Mutating an antibody Fv against a DUF4258 protein

A helix-borne tryptophan stands out among the small hydrophobic, polar and charged residues of this site on a DUF4258 domain-containing protein from Gammaproteobacteria. All structures and binding effects here were computed, so experiments might show something different.

The target: MAKTAQSIAAELNEIMRKNGNECMTLKWAQFYKVCERERIADVIMENIAKHMKKNDLHIIYGNNVIVVRDFCWNPVMI

The starting Fv: VH: DVQLQESGPSLVKPSQTLSLTCSVTGDSITSGTWSWIRKFPGNRLEYMGYVDFEGLTYYNPSLKSRISITRDTSKNQYYLDLNSVTTEDTATYYCANLARGYWGQGTLVTVSA VL: DIVLTQSPATLSVTPGNSVSLSCRASQSISDDLHWYQQKSHESPRLLIKYADERLSGIPSRFRGRGRGTRFRLSINSVETEDFGMYFCQQIEVEPLTFGGGTKLEIK

Predicted complex (target, then binder):
């Protein structure tokens, strides 16, 4: 049974809590290991993002995978 | 606007390889994942596999070593090869980007002696 | 693989009446279910994401609900353009799987 998007989101939340709980970066290899997959469909990546929002997390799929906790951040002065 | 269009032969003989091309316009296949899905007579849909933004592939275990999905980014096309077909592989084949809701029009491929 | 069982296989309805289509999953999939419509000679059209999130441009007469293993698509006051096939799809885990479909046809 492949690891579900819900389970992946829960594990990422736990990893966040253990690593400062504000933001973290995973290399794609680390992300694939958390997913217990060699490949991941973009529809599953979207589903992971949706489950992560339930814990106030945003995931950004860039050169690395970035996770940010969405809470009251102070705005910059411009 | 994004368009996906399947092309290839409509008739394939048993034991041969079914080969299809998906031509994508309006979006780059280097972004997102690009899938093949087929619909059998009787309306059963089967997710076959995909090629991802890095060019790496996933295949449904039900198709195992029979399936190959490749791409050519310079042509913005991706391809399906299904080996050793039988009459059970007769279906309408769709290319799709499921996350973005893009589907081709579908192409019926009949496997018949 | 997660099996999605749709019922009934066929629904005959007079335009103006309302219907409810069922999709049951072989295991809990949270709210990770999409609904598609496919009319004759057309590609599937995504109607509803994540059990209840209607896409922009989809008429409000389409409503989805459900969580876990039981899901429904309701169509209030069916219009003639609504006839065709309806499929559910789970997006919880690969391989992505579809239900067997419900054919909505004119009575």

Residues are numbered sequentially along each chain, not by an antibody scheme, and VH and VL mark the binder's chains. The starting Fv could not be placed reliably on the target, so its contacts were unknown.

The first mutant, VH Y50V + VL D32S + VL L96F, altered three binding loops. Judged against the starting baseline, its predicted hold on the target was looser. It had no reliable pose either, leaving the loss unexplained.

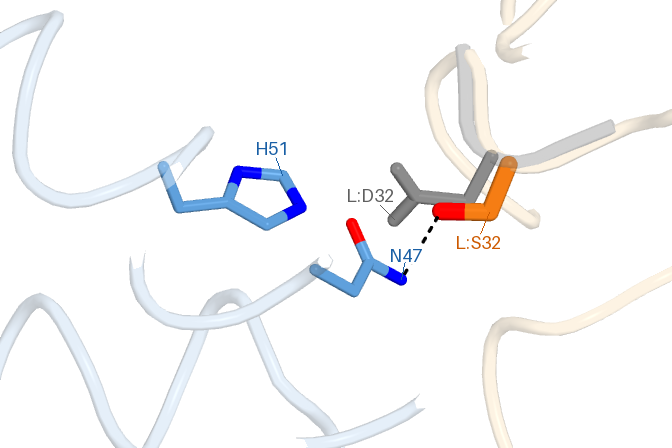
VL D32S is shown near target Asn47 and His51, with the old side chain gray, the new one orange and target residues blue. Each close-up shows one of several predicted models, with close polar atoms joined by dashes; the text follows the consensus of the predictions, so the two can differ.

VL E92R reversed a charge in CDR-L3. The complex was predicted to bind less tightly than the baseline. Its geometry was too uncertain to suggest why.

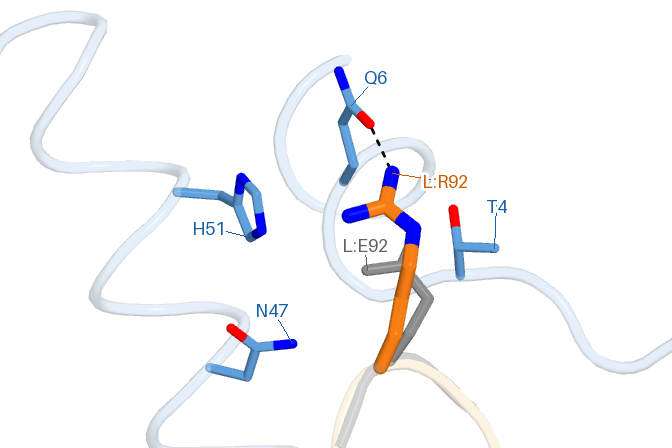
VL E92R is shown with target Thr4, Gln6, Asn47 and His51.

VH G32H + VL E92L added a ring to CDR-H1 and made the same CDR-L3 position hydrophobic. With both in place, modelled binding was weaker than for the baseline. Again, no contacts could be trusted.

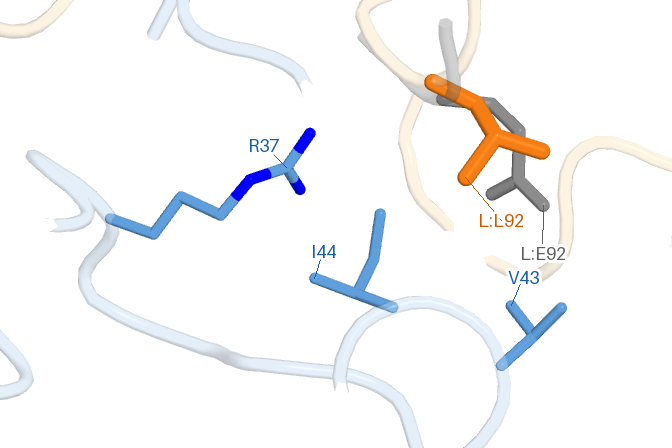
VL E92L is shown with target Arg37, Val43 and Ile44, the old binder overlaid on the new pose.

VH F53G removed an aromatic side chain from CDR-H2. Against the baseline, the mutant's predicted hold was looser. Its placement stayed unresolved, and the starting design remained the baseline.

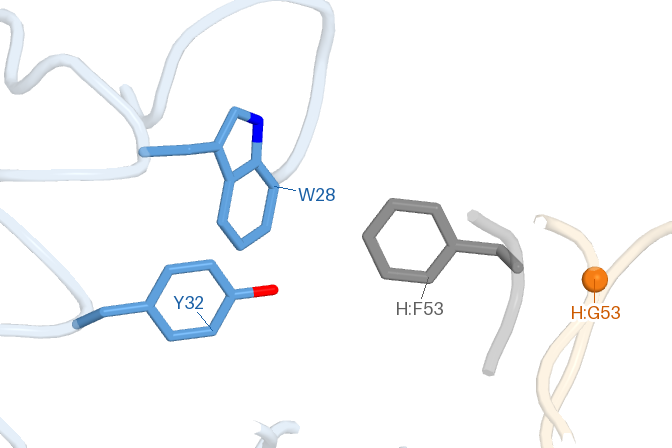
VH F53G is shown with target Trp28 and Tyr32.

VH E54F + VL D32Y exchanged two acids for aromatics. This complex was predicted to bind more tightly, and it became the baseline. A credible pose emerged: VH Phe54 lay against target Trp28, while VL Tyr32, in CDR-L1, rested on target Asn47 and His51, hydrogen bonding to His51 and the Asn47 backbone. The rings probably offered contact surface that the acids lacked, though the gain belonged to the pair.

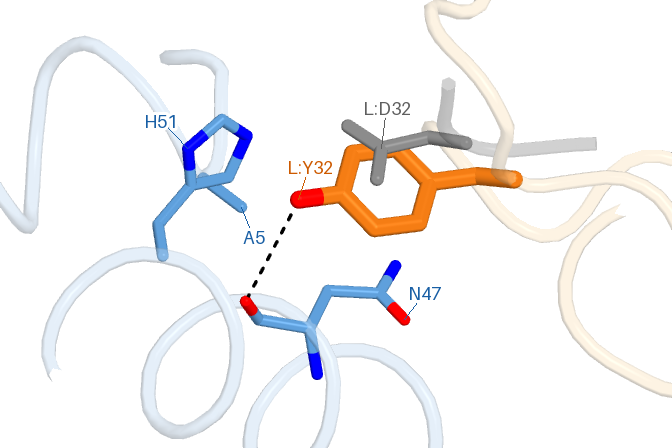
VL D32Y is shown with target Ala5, Asn47 and His51.

VH G32D + VH F53E + VL Y32R introduced three charges. The glycine had grazed target Asp42, the phenylalanine had met target Trp28 and Met45, and the tyrosine had held target Asn47 and His51. With these mutations, predicted binding was far weaker than for the baseline. No dependable pose survived, plausibly because charged groups substituted poorly for two well-seated rings.

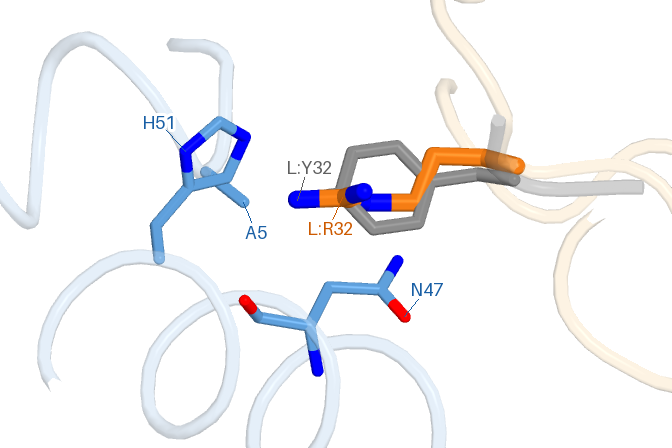
VL Y32R is overlaid on the baseline pose beside target Ala5, Asn47 and His51.

VH F54E alone restored the original glutamate where the ring had touched target Trp28. Judged against the baseline, its computed hold was looser, so the phenylalanine stayed. VH Glu54 hydrogen bonded to target Tyr32, and VL Tyr50 switched its hydrogen bond from target Glu46 to Asn47. VH Phe53 lost contact with target Met45, as did VL Ile91 with target Val43. In this background, the new bond apparently failed to repay the lost hydrophobic contact.

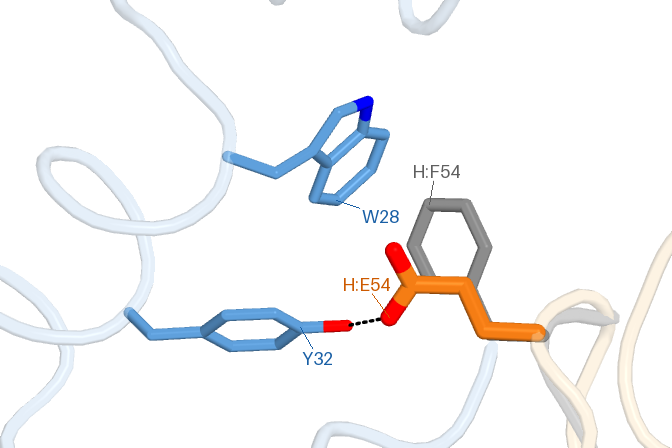
VH F54E is shown with target Trp28 and Tyr32.

Next came VH L56K + VL D31E + VL E92R + VL L96F. In that order, the old residues had touched target Arg39, Lys50 (through a salt bridge), Thr4 and Val43. The complex was predicted to bind more tightly than the baseline, and all four mutations were kept.

VL Phe96 now covered target Ala41, Val43 and Ile44. VL Glu31 lay along target Lys50 and formed a salt bridge with Lys54. VH Lys56 stayed against target Arg39, and VL Arg92 made only glancing contacts. A hydrogen bond to the target Ile40 backbone passed from VH Tyr50 to VH Asp52. Fuller coverage of the hydrophobic patch may have helped, but no mutation was isolated here, and both VL L96F and VL E92R had appeared in earlier losing mutants.

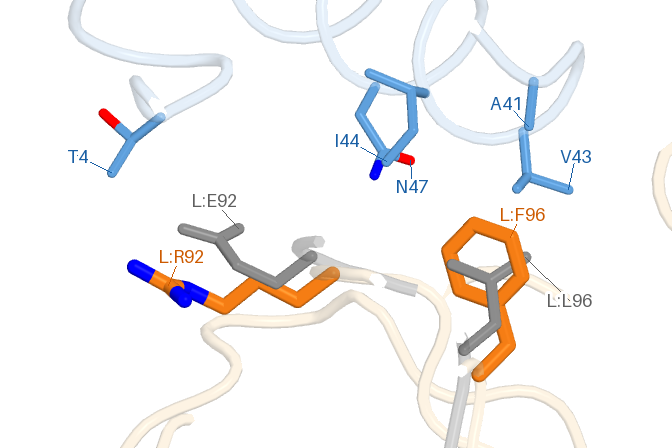
VL L96F + VL E92R is shown with target Thr4, Ala41, Val43, Ile44 and Asn47.

VH T33S trimmed a methyl group from a CDR-H1 threonine that had sat against target Ala41 and Asp42 and hydrogen bonded to the latter. With serine in place, modelled binding was stronger, and this became the baseline. Serine kept those bonds and added another to target Asp42, which VH Asn97 also engaged, although VH Thr57 lost its backbone bond to target Arg39. The smaller side chain probably let polar groups settle around the aspartate.

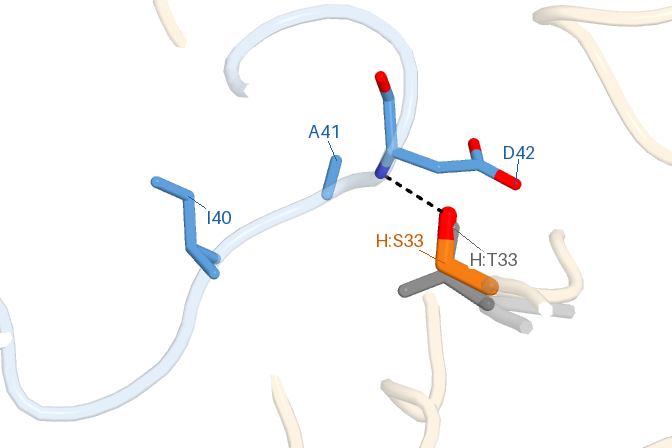
VH T33S is shown with target Ile40, Ala41 and Asp42.

VH D52N + VL Y32D + VL E94Y changed three contact residues. VH Asp52 had touched target Arg39 and bonded to target Tyr32 and the Ile40 backbone. VL Tyr32 had engaged target Asn47 and His51, and VL Glu94 had formed a salt bridge with target Arg37. Against the baseline, the predicted hold was far looser. The Fv could no longer be placed reliably, perhaps because the CDR-L1 ring and the salt bridge disappeared together.

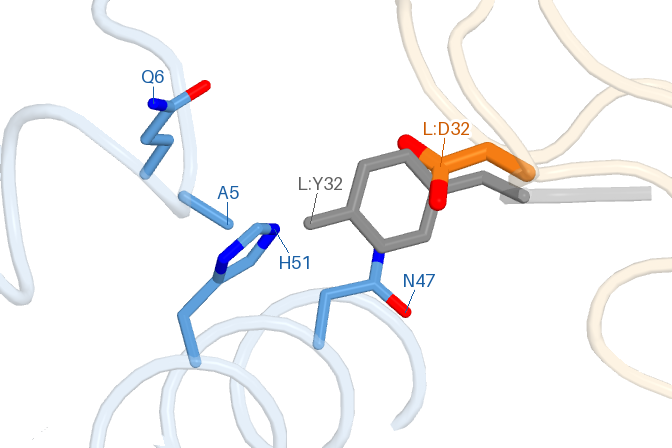
VL Y32D is overlaid on the baseline pose beside target Ala5, Gln6, Asn47 and His51.

VH D52N + VH F54E + VL A51V changed that same aspartate, the phenylalanine lying against target Trp28 and Tyr32, and a CDR-L2 alanine with no lasting target contact. The complex was predicted to bind more tightly and became the baseline. VH Asn52 kept the bond to the target Ile40 backbone, while VH Glu54 took over bonding to target Tyr32. VH Lys56 gained a bond to the target Glu38 backbone, VH Thr57 recovered its bond, and VH Asn97 lost its own. VL Val51 made no consistent contact. Since VH F54E had lost on its own, neutralizing nearby position 52 may have made an acid at 54 acceptable, though other positions had changed too.

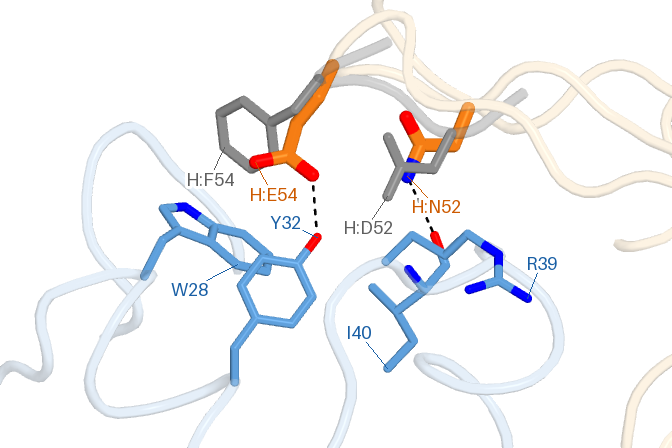
VH D52N + VH F54E is shown with target Trp28, Tyr32, Arg39 and Ile40.

VH E54Q + VH R100G neutralized the glutamate bonded to target Tyr32 and removed a CDR-H3 arginine that had no persistent target contact. With both in place, computed binding was far weaker than for the baseline. The Fv moved, leaving VH Gln54 brushing target Trp73 and VH Gly100 without a regular partner. Either the lost hydrogen bond or a more flexible CDR-H3 could have contributed.

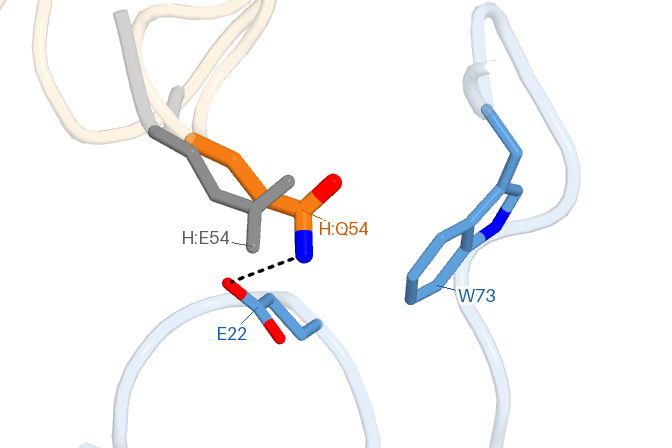
VH E54Q is shown with target Glu22 and Trp73, the old binder overlaid on the new pose.

VH K56P replaced the CDR-H2 lysine that had lain along target Arg39 and bonded to the Glu38 backbone. Judged against the baseline, its predicted hold was looser. Proline still touched target Arg39 but lost the bond, and VH Tyr50 lost contact with target Ile40. A rigid residue with no hydrogen-bond donor probably suited this target loop poorly.

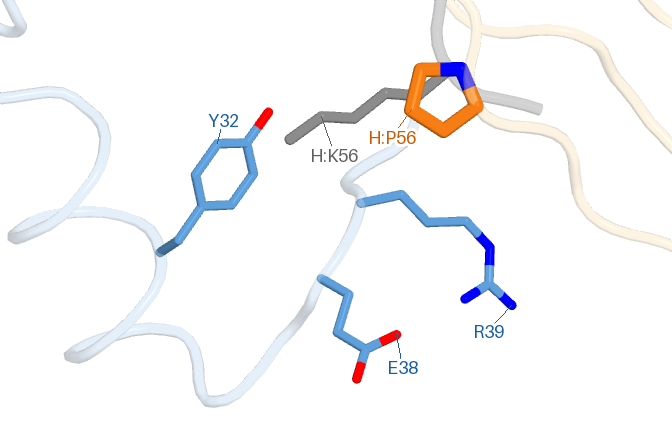
VH K56P is shown with target Tyr32, Glu38 and Arg39.

VH A99G + VL Y32R + VL Y50H replaced an alanine nestled against target Asp42 and Val43 and two tyrosines beside target Asn47. VL Tyr32 had also met target Ala5 and His51, while VL Tyr50 had hydrogen bonded to target Asn47 and touched Lys50. The complex was predicted to bind far less tightly than the baseline. Its pose became uncertain, possibly because the contacts around target Asn47 were dismantled.

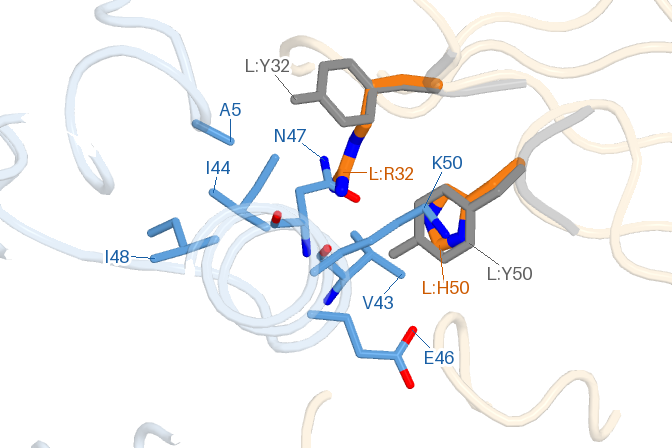
VL Y32R + VL Y50H is overlaid on the baseline pose beside target Ala5, Val43, Ile44, Glu46, Asn47, Ile48 and Lys50.

VH S33Y enlarged the serine that had touched target Ala41 and bonded to Asp42. With tyrosine in place, modelled binding was far weaker than for the baseline. No trustworthy pose remained. The ring probably did not fit a space where even threonine had fared worse than serine.

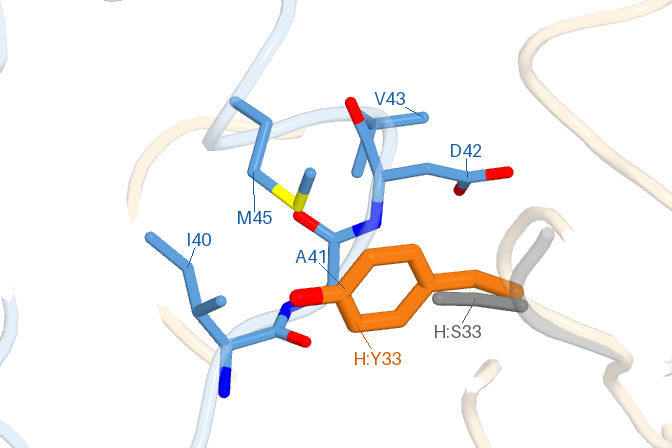
VH S33Y is overlaid on the baseline pose beside target Ile40, Ala41, Asp42, Val43 and Met45.

VH R100L + VL I91R + VL E94D altered the unengaged CDR-H3 arginine, an isoleucine whose backbone had bonded to target Asn47, and the glutamate paired with target Arg37. Against the baseline, the predicted hold was far looser. Without a reliable pose the cause was unclear, but an arginine near the hydrophobic patch or an acid too short for the salt bridge could have been costly.

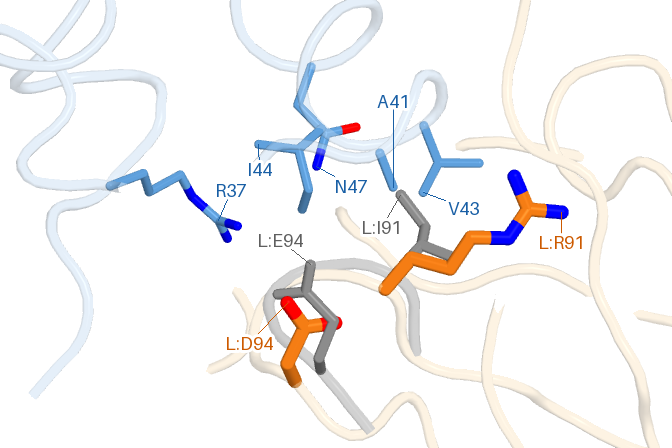
VL I91R + VL E94D is overlaid on the baseline pose beside target Arg37, Ala41, Val43, Ile44 and Asn47.

The best design overall was the baseline reached with VH D52N + VH F54E + VL A51V. It had a confidently modelled interface and was predicted to bind far better than the start. With VH position 54 back at glutamate, its net mutations were VH T33S + D52N + L56K and VL D31E + D32Y + A51V + E92R + L96F.

Its sequence: VH: DVQLQESGPSLVKPSQTLSLTCSVTGDSITSGSWSWIRKFPGNRLEYMGYVNFEGKTYYNPSLKSRISITRDTSKNQYYLDLNSVTTEDTATYYCANLARGYWGQGTLVTVSA VL: DIVLTQSPATLSVTPGNSVSLSCRASQSISEYLHWYQQKSHESPRLLIKYVDERLSGIPSRFRGRGRGTRFRLSINSVETEDFGMYFCQQIRVEPFTFGGGTKLEIK

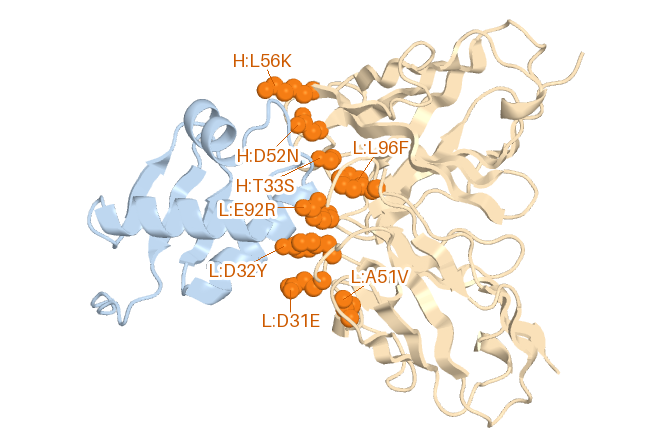
The whole final complex is shown with the target pale blue, the binder pale orange and side chains that differ from the start as orange spheres.

For this target, the predictions favored a small hydroxyl residue at VH 33 beside target Asp42, tyrosines at VL 32 and 50 around target Asn47, and phenylalanines at VH 53 against target Trp28 and Met45 and at VL 96 over target Ala41, Val43 and Ile44. Of these, only the serine's gain was isolated by a single mutation. The favored design also bonded to the target backbone from Glu38 to Ala41 through VH Tyr50, Asn52 and Lys56, with glutamate at VH 54 faring well alongside a neutral position 52. VL Glu31, Lys49, Glu53 and Glu94 supplied opposite charges to target Lys54, Glu46, Lys50 and Arg37, respectively. The predictions disfavored bulk at VH 33, proline at VH 56, and combinations that put charge at VH 53, VL 32 or VL 91, replaced VL Glu94, or removed VH Arg100, even though that arginine had no lasting contact with the target.